Interviewer: Which part of the target does this binder cover?

Designer: An exposed strand, the loops at its two ends, and a neighbouring helix. The strand offers its backbone and a mix of oily and polar side chains, with an acidic residue at its far end. The helix adds oily and amide side chains. The target is a MoaD/ThiS family protein from Planctomycetota, one of a family of small sulfur-carrier proteins. The binder is a nanobody, and most of its contacts come from its long third loop, CDR3.

Interviewer: Here are both chains, numbered sequentially from the first residue shown.

Target: MKMQDHVKTVLKNDSQPDLGCGTLVVNLFAGLAEVAGTRQIQLDWKSGTAEVLRIQLGQICPSIVKLLSLSAIAIEHEVVDDTMLVCEGAEVNVFPPVSGG

Starting binder: QVQLVESGGGSVQAGGSLRLSCVASGDLSNIITFGWFRQAPGKEREGVAALIVSTGEPYYADSVKGRFTVSLDNAKNTVYLQMNSLKPEDTALYYCAALKATPIGPGIIRITNYWGQGTQVTVSA

In silico complex, binder last:
């Protein structure tokens, strides 16, 4: 993660107070949930790419950064790449790599 | 229920220095990050500096690295932004922000952003 991108992501630009009505529900599965110590994160979110979300999740839960970089982000049951736009109200599922998967 | 109040802005000539302060109050438990953002007229708000509360590790935008320093005084619940070698392009409204994690159920956390109202910094050529 670049230092400049880290600063921008630590405090989300797109989720500023005048747009705080939007939320995102992020479910962490398997080893992600175990290492993070939480299975669901709900955050203020208007819109942003999956890349921004991945970075934010790592800032919220630093312990999962390595595993998260290898994990798939799925929106509404479809795995997305990091350029995909994630909108408020979506349910996001994050899956770590699994053996035999 | 986190309040952030910035102060210390003002006008200064290029090459000068200012120190911004942000006093945090309310329920300060589980704050993950304090940060400074700025917004110049006609531009998008951009991140300037951030401080990870648990480690004390600072982060800076490339445009301010080496000139600005973020720090936290836990005894006063105050976040500082020391700004040295100021340039006209640093002119902006500067905001303090905080990211807080709140448990809301078994294995469920809520992440909330809090913002101050901003303090103006103007740097003359």
């Amino acid at each position: 993660m670049k230092m400049q991108d880290h600063v921008k992501t630590v405090l989300k630009n797109d989720s500023q107070p005048d747009l705080g009505c939007g939320t995102l529900v992020v479910n962490l599965f398997a080893g992600l949930a175990e290492v993070a110590g939480t299975r669901q994160i709900q955050l203020d979110w208007k819109s942003g790419t999956a890349e921004v979300l991945r970075i934010q999740l790592g800032q919220i839960c630093p312990s999962i950064v390595k595993l998260l970089s290898l994990s798939a982000i799925a929106i509404e049951h479809e795995v997305v790449d990091d350029t995909m736009l994630v909108c408020e109200g979506a349910e996001v599922n994050v899956f770590p790599p699994v053996s035999g998967g | 229920q986190v309040q952030l109040v910035e102060s210390g802005g003002g006008s200064v000539q290029a090459g000068g220095s200012l120190r911004l302060s942000c006093v945090a109050s309310g329920d300060l438990s589980n704050i993950i990050t304090f940060g400074w953002f700025r917004q110049a007229p006609g531009k998008e708000r951009e991140g300037v500096a951030a401080l990870i509360v648990s480690t004390g590790e600072p982060y800076y935008a490339d445009s301010v690295k080496g000139r600005f320093t973020v720090s936290l005084d836990n005894a006063k619940n105050t976040v500082y932004l020391q700004m040295n070698s100021l340039k006209p392009e640093d002119t902006a409204l500067y905001y303090c922000a905080a990211l807080k994690a709140t448990p809301i159920g078994p294995g469920i956390i809520r992440i909330t952003n809090y913002w101050g109202q901003g303090t103006q910094v103007t740097v003359s050529a």

Designer: Every structure and every verdict here is computed; nobody has measured whether any of these designs binds.

Interviewer: Where does the starting design hold on?

Designer: Binder residues 106 to 111 run along the target's strand from R39 to D44, largely backbone to backbone. Binder I32, in CDR1, rests on the target's helix at I60.

Interviewer: Round one is P106Y, at the start of that stretch. What does P106 do?

Designer: Its backbone hydrogen-bonds to the target's R39. The swap is predicted to impair binding, so the starting design remains the incumbent. The model finds no placement for Y106 that it can trust. A bulky aromatic ring may simply be too large for this spot.

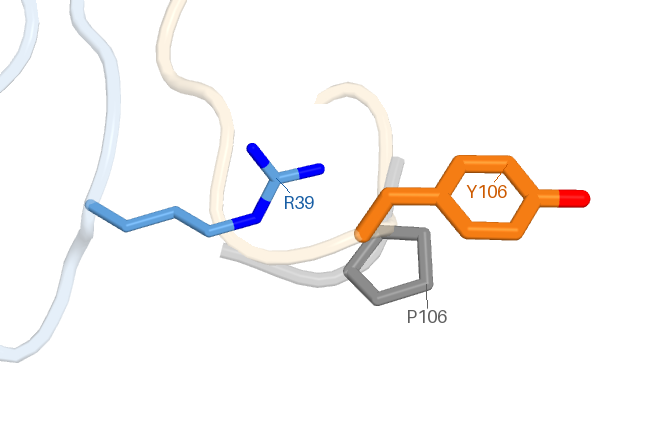
Close-up of P106Y beside the target's R39, with the old side chain in gray, the new one in orange and the target's residues in blue. These views use one predicted model apiece and draw its polar contacts as dashes; the text counts only contacts that most of the models share.

Interviewer: Next door, G107P. What is at stake?

Designer: G107 has no side chain, but its backbone bonds to the target's T38, R39 and Q40. Proline here is predicted to be harmful, and the incumbent stays. No reliable placement emerges for P107. Proline is rigid and its backbone is poorer at hydrogen bonding, which probably matters where backbone bonds are the whole contribution.

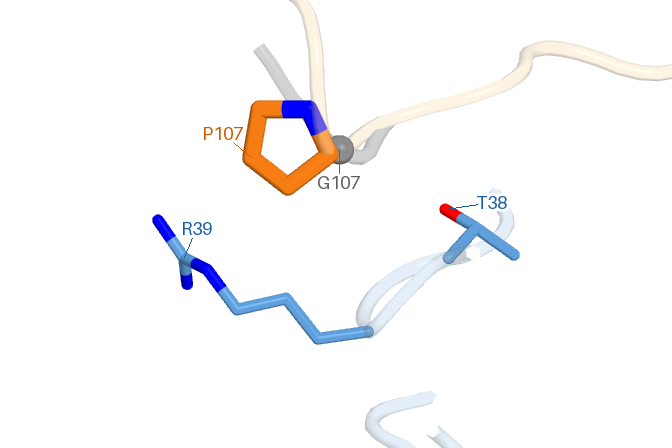
Close-up of G107P beside the target's T38 and R39.

Interviewer: Round three trims one carbon: I108V. I108 lies against the target's Q40 and Q42, correct?

Designer: Yes, on the strand. The swap is predicted to be neutral, so the incumbent is kept. V108 touches the same two glutamines. Both side chains are oily and branched, so the small loss of size seems to cost little.

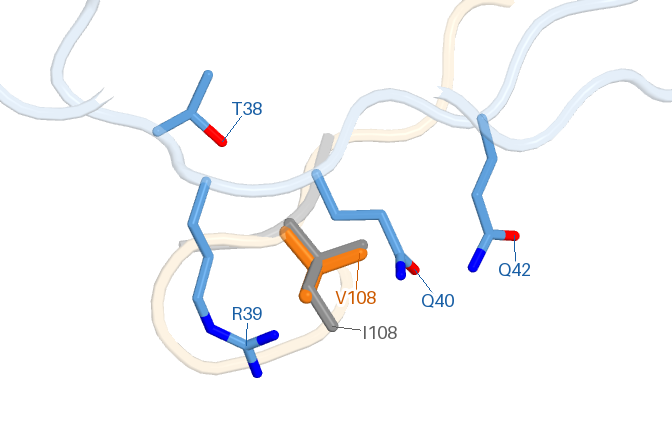
Close-up of I108V beside the target's T38, R39, Q40 and Q42.

Interviewer: Now four swaps together: G35A, G107K, I111Q and N113Y.

Designer: G35 grazes the target's L11, and N113 grazes S15 and D44. G107 makes the backbone bonds already described. I111 sits among the target's I41, L43 and I60 while its backbone pairs with Q42 and D44. Together the swaps are predicted to destabilize the complex badly, and the incumbent stands. None of the four new residues gets a trustworthy placement. Putting polar glutamine among oily residues is a plausible part of the trouble, but the round cannot divide the blame.

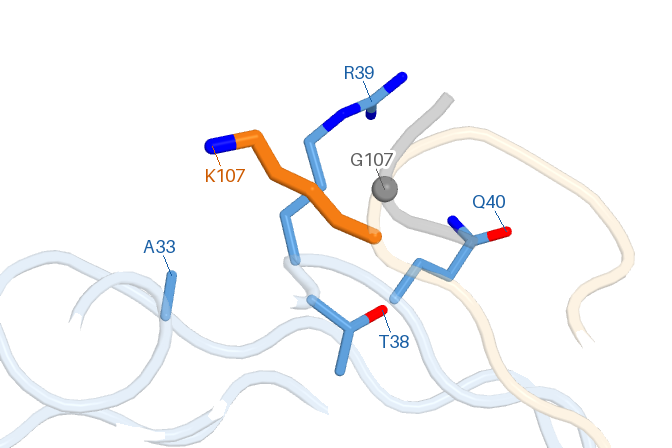
Close-up of G107K, laid onto the earlier design's pose, beside the target's A33, T38, R39 and Q40.

Interviewer: Round five is I109M. What does I109 reach?

Designer: The target's T38 and I41, with backbone bonds to Q40 and Q42. Methionine is predicted to be harmless but no help, so it isn't carried forward. M109 keeps the backbone bonds and T38 but no longer rests on I41. Its similar size and oiliness may explain why the result hardly moves.

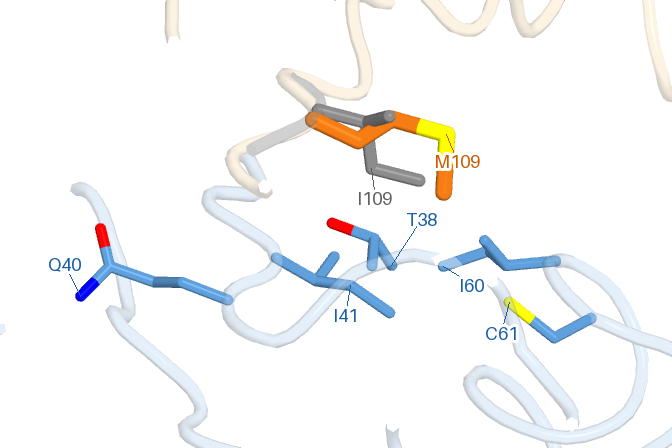
Close-up of I109M beside the target's T38, Q40, I41, I60 and C61.

Interviewer: Then P106T, G107Y and R110H, all at once.

Designer: P106 and G107 contribute the backbone bonds we have covered. R110 lies along the target's Q42 and forms a salt bridge with D44. The trio is predicted to bind worse, and the incumbent holds. None of the three new side chains is placed with confidence. Histidine usually carries less positive charge than arginine, so a weaker pull on D44 is one possible factor among three.

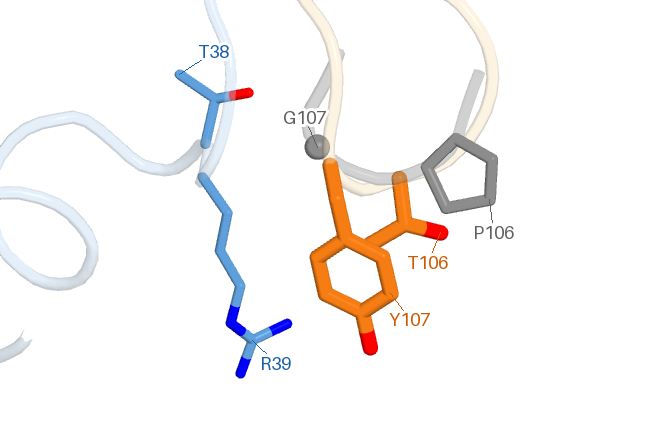
Close-up of P106T and G107Y beside the target's T38 and R39.

Interviewer: Back to a single swap: I111V, in the pocket formed by the target's I41, L43 and I60.

Designer: That one is predicted to improve binding, and I111V becomes part of the incumbent. V111 keeps its backbone bonds to Q42 and D44 and still rests on L43 and I60, though the contact with I41 drops out. The binder also shifts a little on the target. Perhaps the smaller side chain fits this pocket more comfortably, but the contact list alone, one shorter than before, doesn't explain the gain.

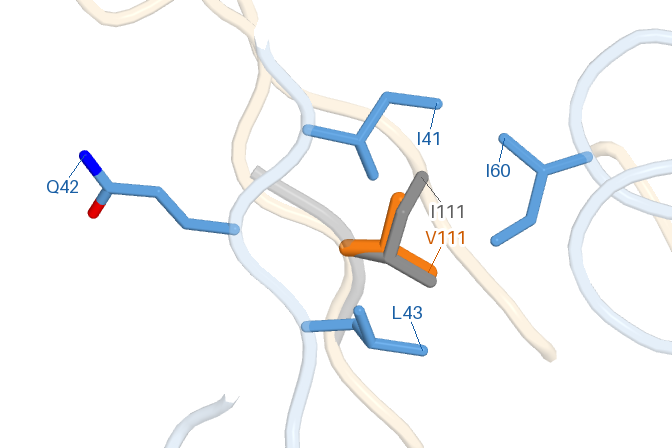
Close-up of I111V beside the target's I41, Q42, L43 and I60.

Interviewer: With V111 in place, round eight tries E57H, I108V and I109T.

Designer: E57, in CDR2, has no steady contact with the target. I108 covers Q40 and Q42, and I109 covers T38 and I41. The set is predicted to be deleterious, so the incumbent is unchanged. H57 is still idle and V108 keeps its two glutamines. T109 gains a hydrogen bond to T38 but loses I41. Trading an oily side chain for a smaller, more polar one may be the weak point, though the swaps weren't separated.

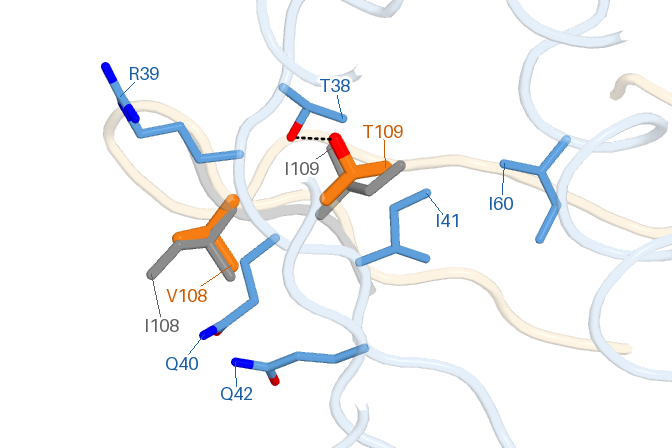
Close-up of I108V and I109T beside the target's T38, R39, Q40, I41, Q42 and I60.

Interviewer: What if position 111 loses its side chain altogether, with V111G?

Designer: V111 currently touches L43 and I60 and has backbone bonds to Q42 and D44. Glycine is predicted to bind worse, and V111 stays. The backbone bonds survive, but both side-chain contacts go, and binder I109 also comes away from the target's I41. The likely lesson is that backbone pairing isn't enough here; the pocket wants something oily in it.

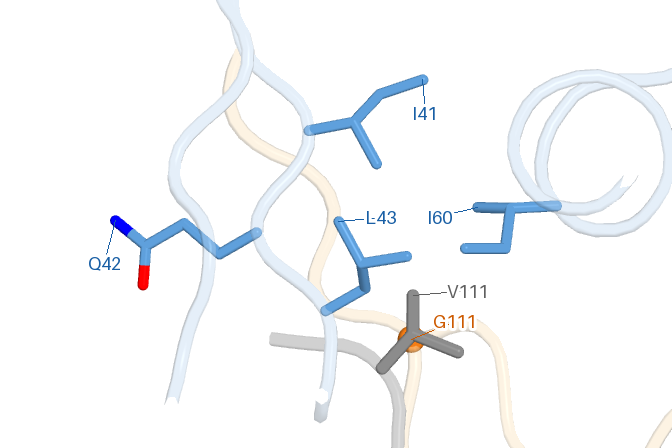
Close-up of V111G beside the target's I41, Q42, L43 and I60.

Interviewer: Round ten combines I32V, L99M and I108T.

Designer: I32 rests on the target's I60, L99 has no steady contact, and I108 lies on Q40 and Q42. The combination is predicted to be beneficial, and all three swaps join the incumbent. V32 now only grazes Q59 and I60, while M99 reaches I60. T108 still covers both glutamines. The binder shifts, and its T33 and I52 pick up the target's Q59 and P62. Methionine's long, flexible, oily side chain may help it reach the helix, but the credit belongs to the set.

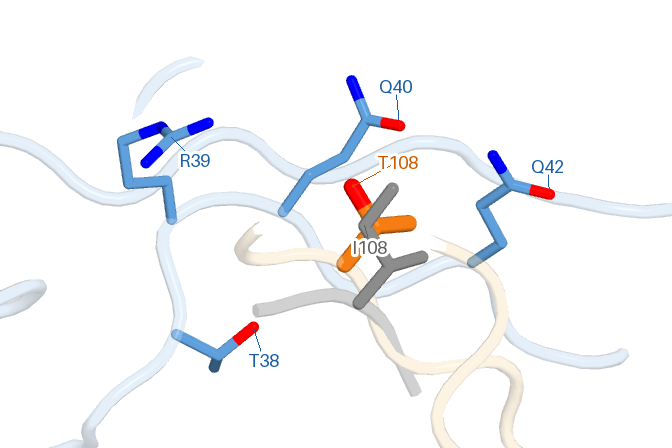
Close-up of I108T beside the target's T38, R39, Q40 and Q42.

Interviewer: R110I is next. What would the arginine give up?

Designer: A salt bridge with the target's D44, a hydrogen bond to the backbone of Q42, and contact along Q42. The swap is predicted to destabilize the complex severely, so R110 stays. I110 has no dependable placement. Isoleucine carries no charge and can't form side-chain hydrogen bonds, so it has nothing to replace those interactions with.

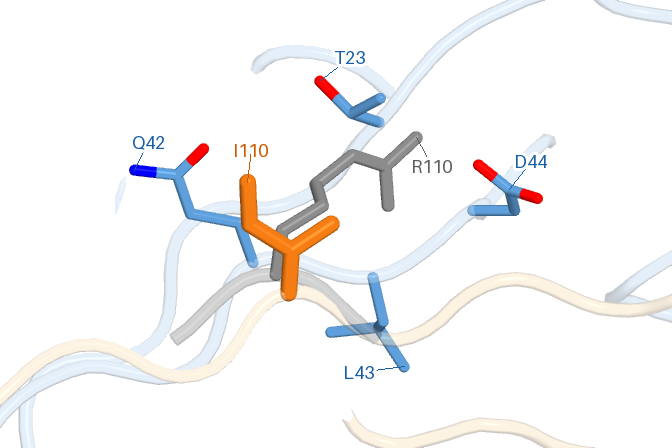
Close-up of R110I beside the target's T23, Q42, L43 and D44.

Interviewer: Position 111 again, now with a large ring: V111Y.

Designer: V111 still has L43 and I60 on the target, plus its backbone bonds. Tyrosine is predicted to be strongly deleterious, and the incumbent keeps valine. The model can't settle Y111 anywhere convincing. Its bulk is the likeliest objection, since valine already fits in this spot.

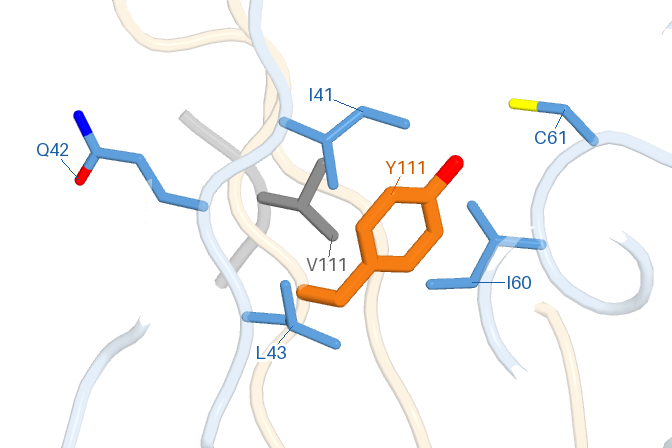
Close-up of V111Y beside the target's I41, Q42, L43, I60 and C61.

Interviewer: And a small polar residue at the same place, V111S?

Designer: It would have to take over those same contacts. Serine is predicted to impair binding too, and valine remains. S111 keeps every contact listed for V111, yet the binder shifts: T33, I52 and I109 lose their contacts with Q59, P62 and I41. F37 and T108 gain contacts with L11 and T38 in exchange. A polar side chain probably suits oily surroundings less well.

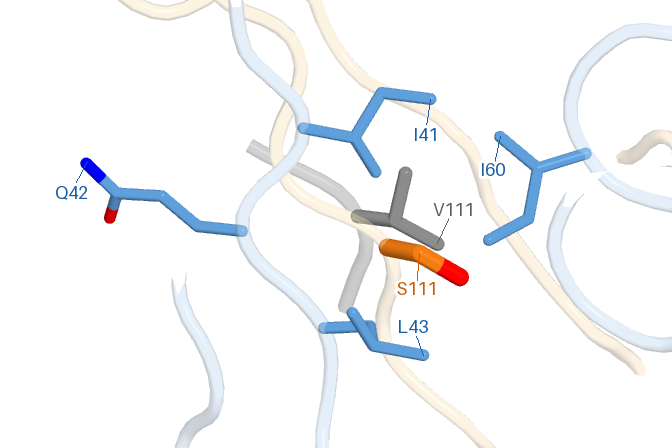
Close-up of V111S beside the target's I41, Q42, L43 and I60.

Interviewer: Round fourteen changes three CDR3 residues: G107R, T112P and N113S.

Designer: G107 holds T38, R39 and Q40 through its backbone. T112 grazes D44, while N113 lies against D44 and bonds to it through its backbone. The trio is predicted to be very harmful, and the incumbent survives. None of the new residues is placed reliably. Arginine is a large side chain to add where there was none, and proline stiffens the loop; either could be at fault.

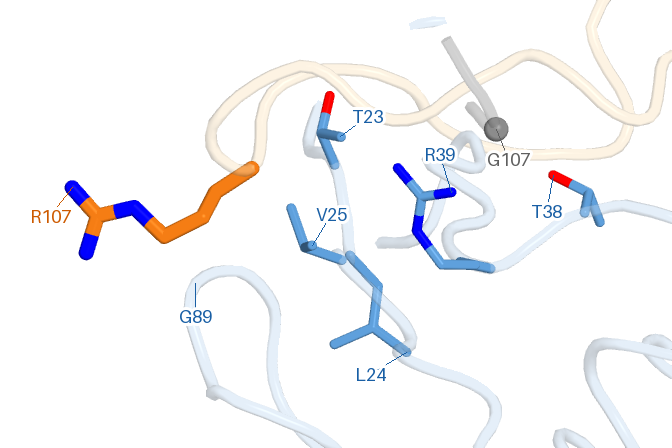
Close-up of G107R, laid onto the earlier design's pose, beside the target's T23, L24, V25, T38, R39 and G89.

Interviewer: Now N113R alone, at that same contact with the target's D44.

Designer: This swap is predicted to improve binding by a wide margin, and R113 enters the incumbent. It keeps the old contacts with D44, and its side chain adds hydrogen bonds to D44's backbone and to Q56 on the helix. Binder T33 and Y59 now rest on Q59. A long, positively charged side chain near an acidic residue is a sensible match, although no salt bridge is listed for it.

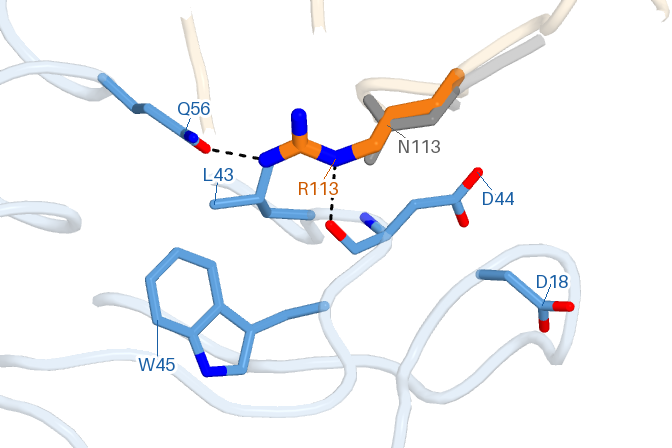
Close-up of N113R beside the target's D18, L43, D44, W45 and Q56.

Interviewer: Four swaps follow: N30G, T33S, I52V and I109L.

Designer: N30 has no steady contact. T33 and I52 both rest on the target's Q59, and I109 on T38 and I41. The group is predicted to be helpful, and all four are carried forward. S33 only grazes Q59, but V52 touches both Q59 and P62. L109 keeps T38 and its backbone bonds without I41. Elsewhere, V32 settles on I60, T55 on P62 and M99 on Q59. More contact with the helix may be the reason, but no single swap can claim it.

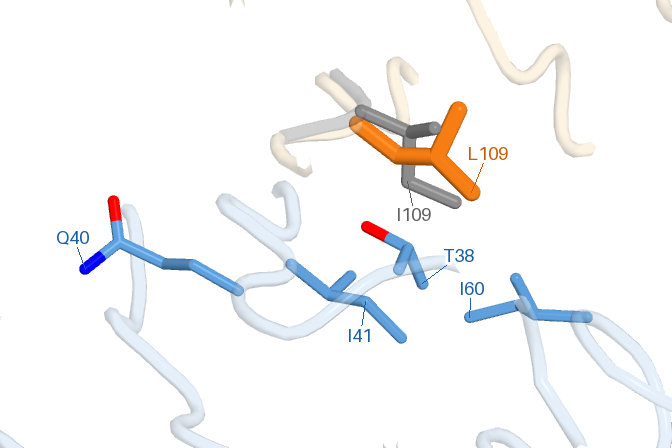
Close-up of I109L beside the target's T38, Q40, I41 and I60.

Interviewer: Round seventeen is V52A, G107S, T108G and R113K.

Designer: V52 covers Q59 and P62, and T108 covers Q40 and Q42. G107 pairs with the strand at T38, R39 and Q40, and R113 binds D44 and Q56. Together the swaps are predicted to bind far worse, so none is kept. A52 loses Q59, G108 only grazes the strand, and K113 holds Q56 but loses D44. S107 keeps its backbone bonds. Three of the four new side chains are smaller or shorter-reaching, which fits the lost contacts, but the damage can't be assigned to one of them.

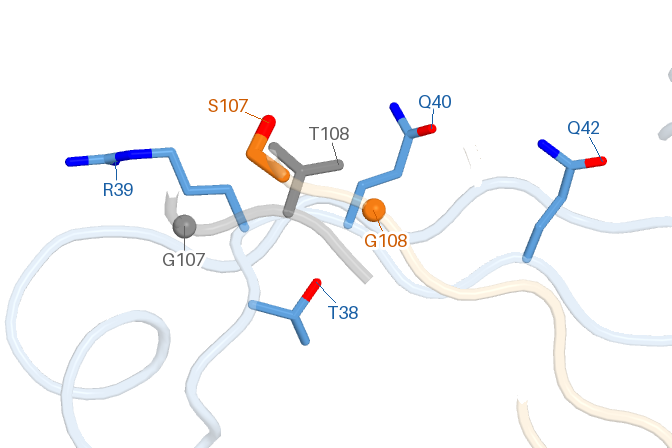
Close-up of G107S and T108G beside the target's T38, R39, Q40 and Q42.

Interviewer: And V52H, L109H and V111I together?

Designer: V52 has the same helix contacts, L109 rests on T38, and V111 now touches I41, L43 and I60. The set is predicted to be severely destabilizing, and the incumbent stays. H52 loses Q59, H109 gains a hydrogen bond to T38, and I111 matches valine's contacts exactly. R113 also loses its side-chain bond to D44's backbone. Two polar rings replacing oily side chains may be the main cost, though that is only an inference.

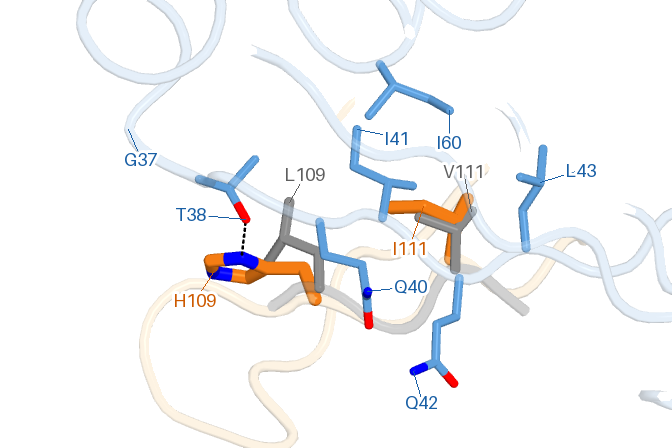
Close-up of L109H and V111I beside the target's G37, T38, Q40, I41, Q42, L43 and I60.

Interviewer: So which design finishes as the overall best?

Designer: The one from round sixteen, predicted to bind far better than the start. It carries N30G, I32V, T33S, I52V, L99M, I108T, I109L, I111V and N113R.

Final binder: QVQLVESGGGSVQAGGSLRLSCVASGDLSGIVSFGWFRQAPGKEREGVAALVVSTGEPYYADSVKGRFTVSLDNAKNTVYLQMNSLKPEDTALYYCAAMKATPIGPGTLRVTRYWGQGTQVTVSA

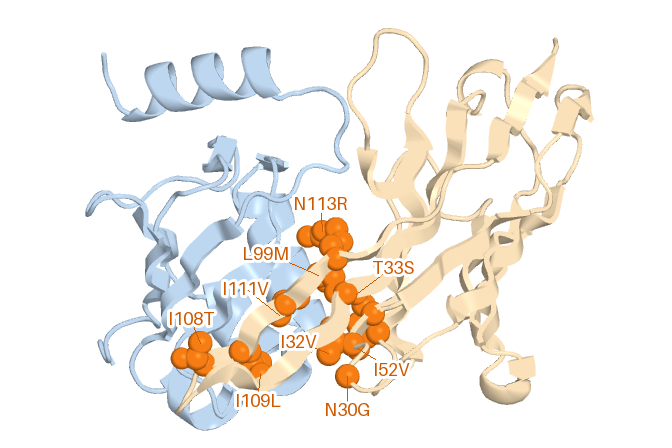
The whole final complex, with the target in pale blue, the binder in pale orange, and the side chains that differ from the start as orange spheres.

Interviewer: What does this target want from a binder?

Designer: First, a CDR3 that pairs with its strand. The predictions favor leaving G107 as glycine: proline alone does worse, and every set that replaces it loses. P106 is best left alone too, as tyrosine does worse there and threonine appears only in a losing set.

At 111 they favor a modest oily side chain. Valine beats isoleucine in the one direct comparison, while glycine, serine and tyrosine each fall short. At 109, oily residues do well: methionine matches isoleucine, and leucine arrives in a winning set. Threonine and histidine appear there only in losing ones. Position 108 is more tolerant. Valine equals isoleucine and threonine comes in with a winning set, but glycine sits in a losing one.

Near the target's D44, the predictions favor positive charge. Keep R110, since isoleucine is far worse, and use arginine at 113, the clearest single gain. Lysine there is tested only in a losing set, so its own effect is unknown.

For the helix, small or slender oily residues look useful: V32, V52 and M99 touch Q59, I60 or P62 between them. Each came in with other swaps, so that advice is softer. What to avoid is clearer: bulk at 106 or 111, proline at 107, and loss of the charge at 110.